Substitutions in a minibinder against a four-helix bundle protein

The starting design is an 80-residue minibinder whose two helices lie along its target, a four-helix bundle protein from the Terrabacteria group.

Starting design: GDGEPDTEEDRRARIRFALELAKQEVAYMKEALAEIEKILAEAEKTGDLEKARAEIDIVLTSMGRSLRDFARAVRIILAP

Target: MEYKSSEGLLVSKRSEALLNRIYPALVNFPKAEKFALCTEIKQNFYHLIKFIEMANSVKSKRRTYAQEADGHLQTVKVLIRLSKNRKYIGTGFYREIDAELTHINKLLSGFIRSAGK

The two are predicted to dock like this:
């Protein structure tokens, strides 16, 4: 369906751009977090993007893969909040990232609703 | 989805992306193992085994998630 293709491409594009904004900030995390919180953020973001790509490409499982992406998105939201609570990122930066995560969440929810029909 | 076979095009795309996922987990686990080797070498120099244990516990926890994600990717590759 043409709408699901457009929605999926937008979610993917915004998620990639958001990861590019977050990636430099991870350098400022304590060294002890490299294989903990930093890795969890990067890996969940990677999976978010990959499952959106799979949902865009695999018609027969579109809703399933979009729902997988949603699980990773929710985890990213929690990990970013934890990063702010631990003061690894500033409140201003957090608010910007959280606002974008909220926008992506709304787009992904719409994509999920239009998929699997 | 739930046991329904993909079209051939869907199957090829599914496998392609799942292979990318699996390769990413392998790459991460290699990096994690290299970190463990570094921690062990430092422990040999300093004798600080408590620090080494704490650092390895962190890396092993992350590798456990990576192994589960790898297994997930393999299941996607092998699905009918």
């Amino acid at each position: 369906m043409e709408y699901k293709s457009s929605e999926g491409l937008l979610v993917s594009k915004r998620s990639e751009a958001l990861l590019n904004r977050i990636y430099p900030a991870l350098v400022n995390f304590p060294k002890a977090e490299k294989f903990a919180l930093c890795t969890e953020i990067k890996q969940n973001f990677y999976h978010l993007i990959k499952f959106i790509e799979m949902a865009n490409s695999v018609k027969s499982k579109r809703r399933t893969y979009a729902q997988e992406a949603d699980g990773h998105l929710q985890t990213v939201k929690v990990l970013i909040r934890l990063s702010k609570n631990r003061k690894y990122i500033g409140t201003g930066f957090y608010r910007e990232i959280d606002a974008e995560l909220t926008h992506i969440n709304k787009l992904l929810s719409g994509f999920i609703r239009s998929a699997g029909k | 989805g739930d046991g329904e076979p993909d079209t051939e095009e869907d199957r090829r795309a599914r496998i392609r992306f799942a292979l990318e996922l699996a390769k990413q987990e392998v790459a991460y686990m290699k990096e994690a193992l290299a970190e463990i080797e570094k921690i062990l070498a430092e422990a040999e120099k300093t004798g600080d085994l408590e620090k080494a244990r704490a650092e390895i516990d962190i890396v092993l926890t992350s590798m456990g998630r990576s192994l589960r994600d790898f297994a997930r990717a393999v299941r996607i590759i092998l699905a009918p």

At one end, binder D6 and D10 meet the target loop from V58 to K61. In the middle, binder F17 and L21 rest against the target helix that carries Y46, K50 and M54. At the other end, both binder helices gather around target F35. All structures here are generated by a model, and all binding effects are predicted from them rather than measured. Each candidate is made from the running best, initially the starting design.

Candidate 1. What happens with G1W at the binder's N-terminus and D10Y, R14W and Q24D in helix 1? Prediction: The candidate underperforms badly in silico. Binder D10 had hydrogen-bonded to target K59 and S60, and binder Q24 to target Q43, while G1 and R14 only grazed the target. The model cannot place the variant reliably, so its contacts are unknown, though bulky rings may crowd the target loop.

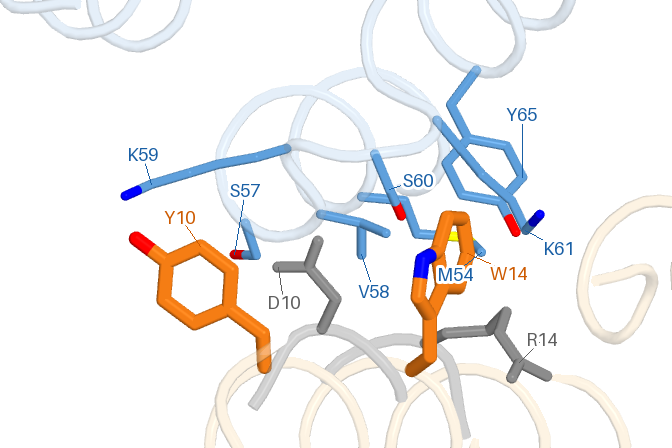
D10Y and R14W, overlaid on the earlier pose near target M54, V58, K59 and S60, with old side chains gray, new ones orange and target residues blue. Here and below, any dashes link polar atoms that lie close in one sampled model; only those that persist from model to model count as bonds in the text.

Candidate 2. How do E25K and Y28F in helix 1 fare with S62A in helix 2? Prediction: The modelled interface improves, and this becomes the running best. Binder K25 keeps the hydrogen bonds to target Q43 and H47 and also lies against H47. Binder F28 covers target F35 and T39 without tyrosine's hydroxyl, while binder A62 gives up a hydrogen bond to the F35 backbone. Less polar surroundings may suit that aromatic ring, but no substitution is tested alone.

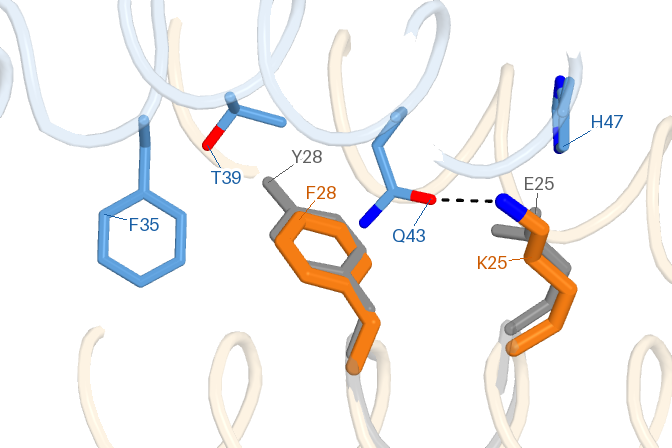
Y28F and E25K beside target F35, T39, Q43 and H47.

Candidate 3. What follows from G3L in the opening loop and E20Q in helix 1? Prediction: The modelled interface holds level, and neither is kept. Binder Q20 trades a salt bridge with target K50 for a hydrogen bond, and removes a negative charge near target E53, effects that may cancel. Binder position 3 loses only a faint contact with target S60.

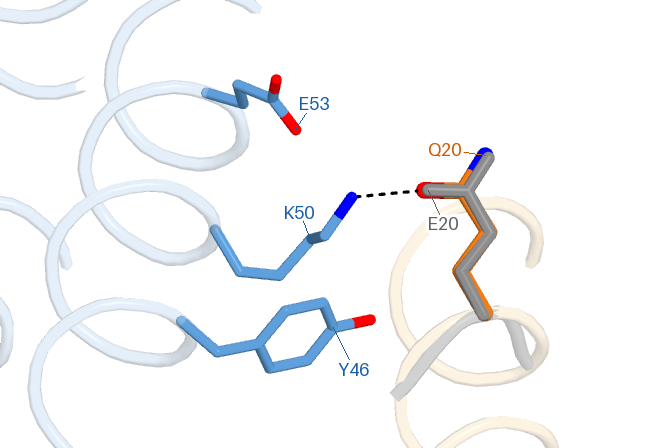
E20Q with target Y46, K50 and E53.

Candidate 4. How does helix 1 respond to R14M, F28R and E31P? Prediction: The modelled interface deteriorates sharply. In the running best, binder R14 rests on target V58, and binder F28 and E31 both touch target F35. No dependable arrangement emerges for the variant. Proline can disrupt a helix, and arginine is a poor substitute for a nonpolar ring, so either could unsettle this end.

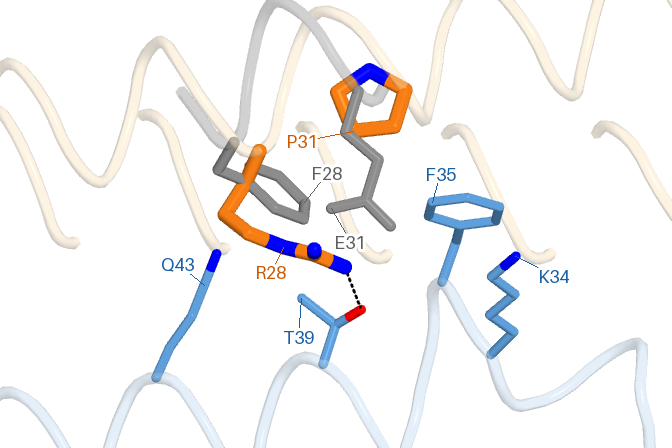
F28R and E31P near target K34, F35, T39 and Q43.

Candidate 5. What if E20Q is paired with R72Q in helix 2? Prediction: Performance in silico is about the same, so the running best stays. Binder Q20 again hydrogen-bonds to target K50, binder Q72 loses the salt bridge to target E68, and binder Q24 regains a hydrogen bond to target Q43. Neither original salt bridge appears essential here.

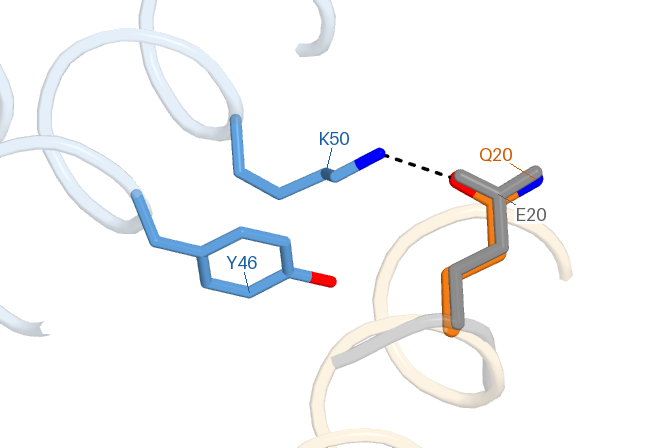
E20Q alongside target Y46 and K50.

Candidate 6. What comes of F17R in helix 1 with A62G and R72K in helix 2? Prediction: This combination underperforms by a wide margin in silico. Binder F17 had lain across target E53, M54 and S57, whereas R17 finds no lasting partner and the binder sits differently. Binder K72 loses the salt bridge to target E68, and binder G62 only brushes target F35 and A36. Losing the ring is a plausible cause, although glycine may also loosen its helix.

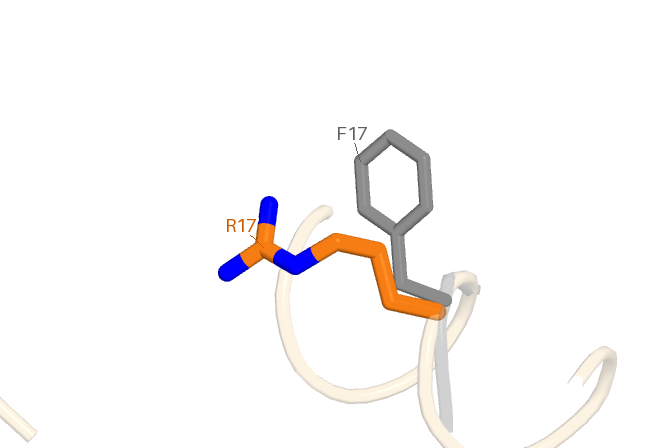
F17R, with the old binder overlaid on the new pose and no target residue near enough to draw.

Candidate 7. What do D2L in the opening loop and A32Y in helix 1 do? Prediction: The modelled interface deteriorates greatly. Binder D2 had hydrogen-bonded to the target backbone from R62 to T64, which leucine's side chain cannot do. Binder Y32 reaches target F35 and Q43, but binder F28 leaves target F35 and T39 for Q43. The cost could come from the lost polar anchor, the displaced ring or both.

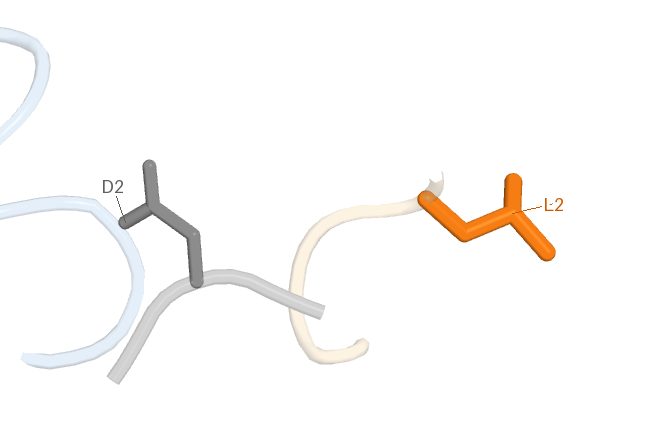
D2L, with the old binder superimposed on the new pose and no target residue within drawing range.

Candidate 8. How does the design take L21M in helix 1 and R65A in helix 2? Prediction: Little changes in silico, and neither is carried forward. Binder M21 contacts target K50 and F51 where leucine touched Y46, and binder A65 drops the salt bridge to target E40. Either that bridge matters little or the new packing compensates.

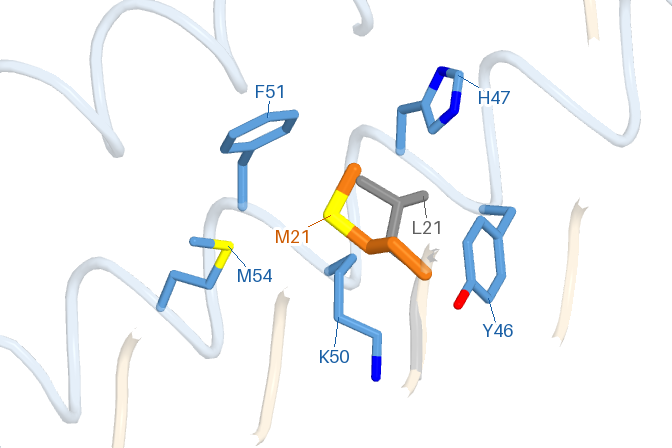
L21M among target Y46, H47, K50, F51 and M54.

Candidate 9. What about D2P in the opening loop, E31Q in helix 1 and R65L in helix 2? Prediction: In silico, the candidate severely underperforms. It has no trustworthy placement from which to read contacts. The replaced side chains had bonded to the target backbone around R63, touched target F35 and paired with target E40, respectively. Since candidate 8 tolerates losing binder R65, suspicion leans toward binder D2, without proof.

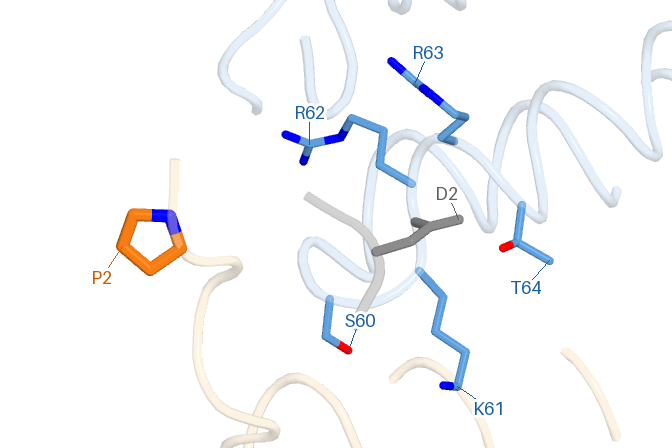
D2P, overlaid on the earlier pose beside target S60 through T64.

Candidate 10. Do E4G in the opening loop and E35Q in helix 1 make a difference? Prediction: The modelled interface is essentially unchanged, and the running best stands. Binder position 4 skims target S60 either way, and binder Q35 leans on target F35 as glutamate did. Neither contact seems to need a negative charge.

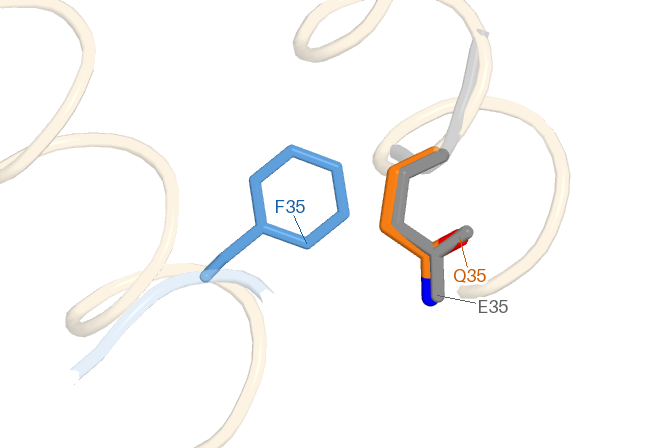
Binder E35Q next to target F35.

Candidate 11. What results from F17H and K25S in helix 1 plus R72L and I76V in helix 2? Prediction: A steep deterioration of the modelled interface follows. Binder F17 and I76 had both touched target M54, binder K25 had bonded to target Q43 and H47, and binder R72 had paired with target E68. Every replacement is smaller and might fall short of its partner, but the variant's position is too uncertain to tell.

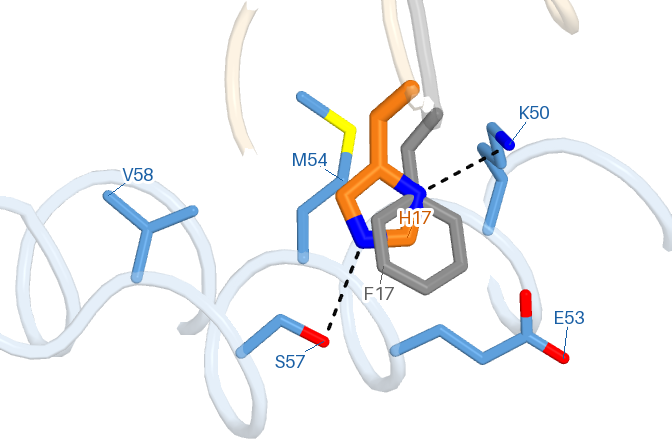
F17H near target K50, E53, M54, S57 and V58.

Candidate 12. How does D2E in the opening loop combine with D10Y and F17Y in helix 1? Prediction: The trio underperforms heavily in silico. Binder D2 and D10 had both hydrogen-bonded to target backbone, an interaction sensitive to side-chain length, and binder F17 had covered target M54. With no reliable pose, the cause stays open. D10Y also appears in candidate 1, but never alone.

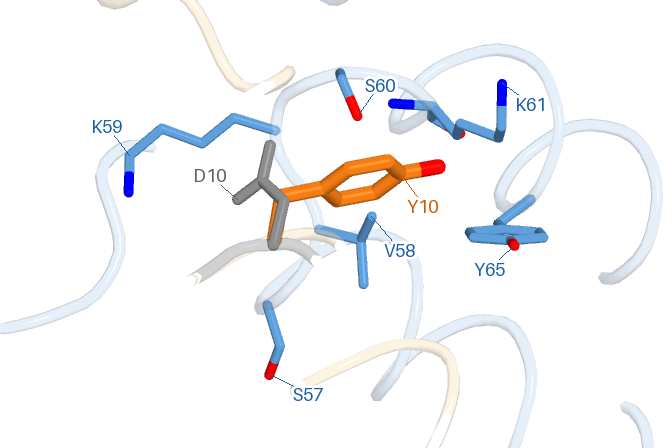
D10Y, overlaid on the earlier pose by target S57 through K61 and Y65.

Candidate 13. What is the effect of D10E and A13K, a turn apart in helix 1? Prediction: The modelled interface deteriorates. Binder E10 holds on to target V58 and K59 but loses the hydrogen bonds to S60, while binder K13 touches target S57 as alanine did. Target K61 gains a salt bridge with binder D6 but also comes near the like charge of binder R14. The lost bonds, or extra positive charge beside a lysine-bearing loop, may be responsible.

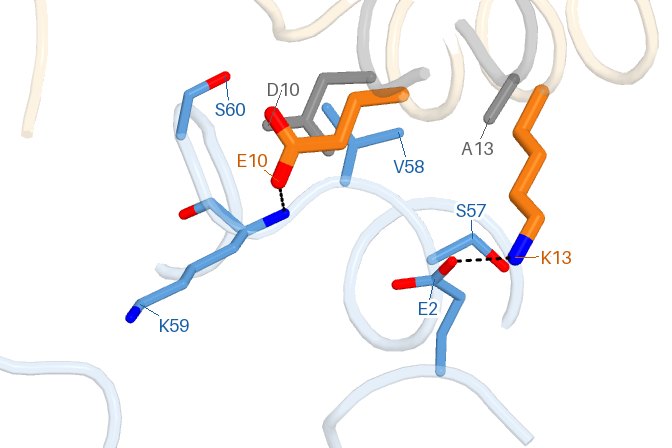
D10E and A13K with target E2 and S57 through S60.

Candidate 14. What if D10E comes with D69R in helix 2? Prediction: The pair outperforms the running best in silico, and both are carried forward. Where binder D69 only touched target H47, R69 also forms a salt bridge with target E40, hydrogen-bonds to Q43 and reaches H72. Binder E10 bonds to target K59 and S60, and binder E31 gains a salt bridge with target K34. Arginine's reach and charge offer a likely explanation, though its contribution is not isolated.

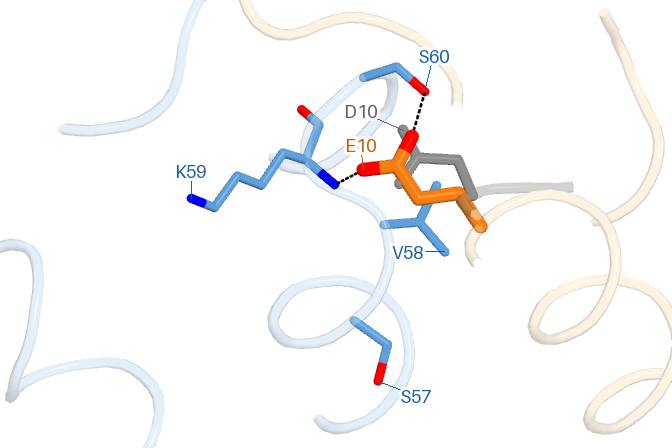
D10E beside target S57, V58, K59 and S60.

Candidate 15. How do E4G in the opening loop and E20P and E35Q in helix 1 work together? Prediction: They underperform in silico. Binder P20 loses the salt bridge to target K50 and hardly meets the target, while binder G4 and Q35 contact it much as their predecessors did. Those two were neutral in candidate 10, which points toward proline. Because glutamine is tolerated at position 20, helix strain or lost contact seems likelier than lost charge.

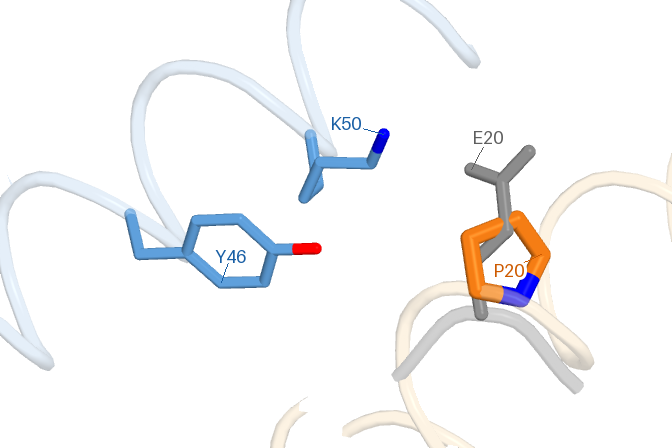
E20P near target Y46 and K50.

Candidate 16. What do E9V, A13V, L19R and L21I, all in helix 1, bring? Prediction: The modelled interface improves, and all four enter the running best. Binder V13 settles against target V58, which alanine only grazed, and binder I21 keeps target Y46 while exchanging H47 for K50. Binder positions 9 and 19 have no persistent target contact before or after. Snugger packing by the branched side chains at 13 and 21 may explain the gain, but indirect effects remain possible.

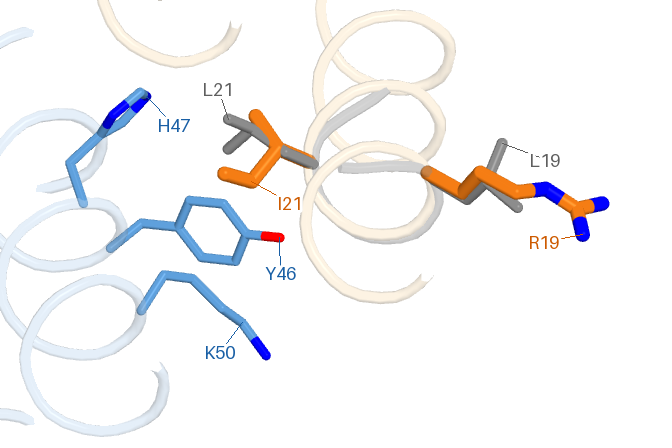
L21I and L19R, shown with target Y46, H47 and K50.

Candidate 17. What happens when I21Q in helix 1 joins A79Y and P80E at the C-terminus? Prediction: The candidate underperforms drastically in silico. Binder Q21 keeps target Y46 and bonds to Q43, but both tail residues lose their backbone hydrogen bonds to target K61. The binder shifts, and its E10 releases target K59 and S60 as its D6 takes up S60. The new bonds apparently do not replace the old anchoring.

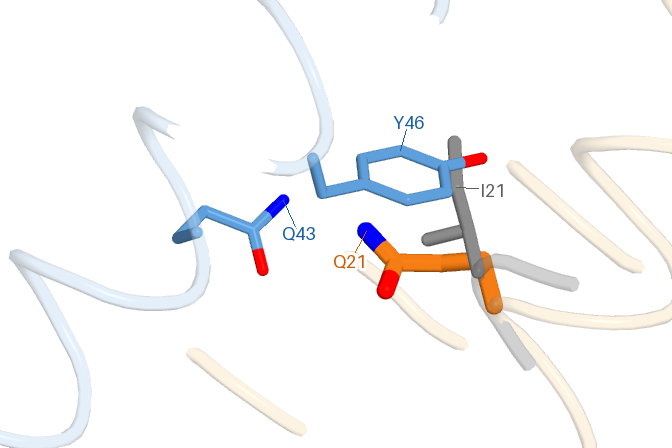
I21Q by target Q43 and Y46, with the old binder overlaid on the new pose.

Candidate 18. Where do E20V in helix 1, R69W in helix 2 and P80A at the tail lead? Prediction: Together they make the modelled interface deteriorate. Binder W69 lies against target N44, H47 and H72 but cannot form a salt bridge with E40. Binder V20 likewise forfeits the bridge to target K50, while binder A80 retains the backbone bond to target K61. Aromatic bulk seems not to repay the lost polar contacts.

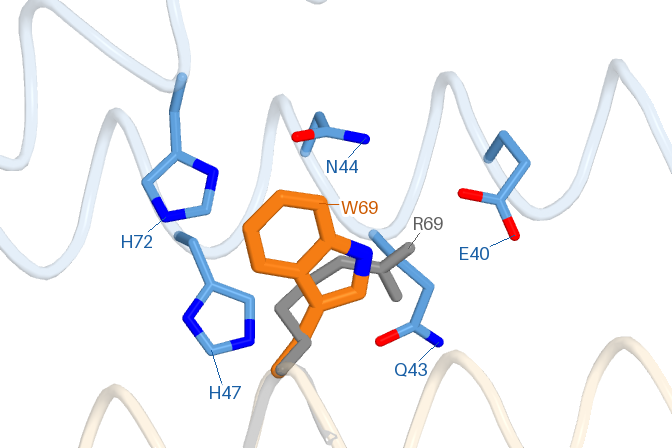
R69W among target E40, Q43, N44, H47 and H72.

Candidate 19. How do E10H in helix 1 and A73I in helix 2 perform? Prediction: They underperform in silico and are not kept. Binder H10 still meets target V58 and S60 but loses the backbone hydrogen bonds to K59 and S60. Binder I73 adds target H47 to its contact with F51, yet binder I21 comes off target Y46 and K50. Either a looser hold on the loop or crowding in the middle could account for this.

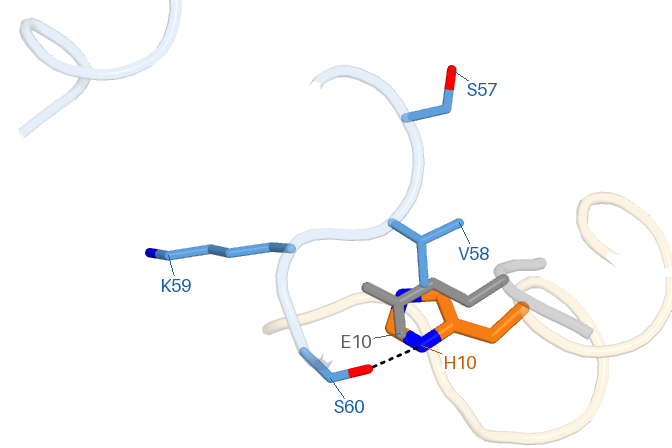
E10H beside target S57, V58, K59 and S60.

The overall best is candidate 16, which far outperforms the starting design in silico and has a confidently modelled interface. It carries E9V, D10E, A13V, L19R, L21I, E25K, Y28F, S62A and D69R.

Final design: GDGEPDTEVERRVRIRFAREIAKQKVAFMKEALAEIEKILAEAEKTGDLEKARAEIDIVLTAMGRSLRRFARAVRIILAP

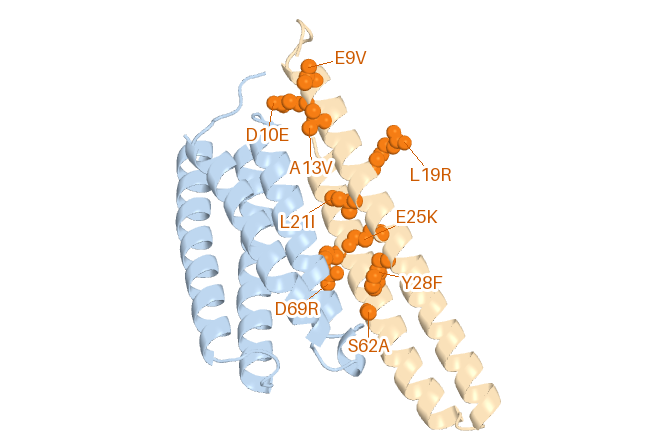
The whole final complex, with the target pale blue, the binder pale orange and side chains that differ from the start as orange spheres.

What does this target want from a binder? Because the substitutions come in groups, preferences at single positions are inferences. At the target loop, the predictions favor an acidic side chain at binder position 10 to accept hydrogen bonds from target K59 and S60, with a compact nonpolar one at binder position 13 against target V58. In the middle, they favor binder F17 and I21 packed along target Y46, K50 and M54. Long, positive side chains at binder positions 25 and 69 suit target Q43 and H47, with the arginine also pairing with target E40. Around target F35, the favored setting is a largely nonpolar cradle of binder F28, I58, V59 and A62.

Charge looks negotiable at binder positions 20, 35, 65 and 72, although position 20 fares best when it can still bond to target K50. The predictions disfavor combinations that put proline inside helix 1, place a ring at binder position 10, replace binder F17 or D2, or pull the binder's tail away from target K61.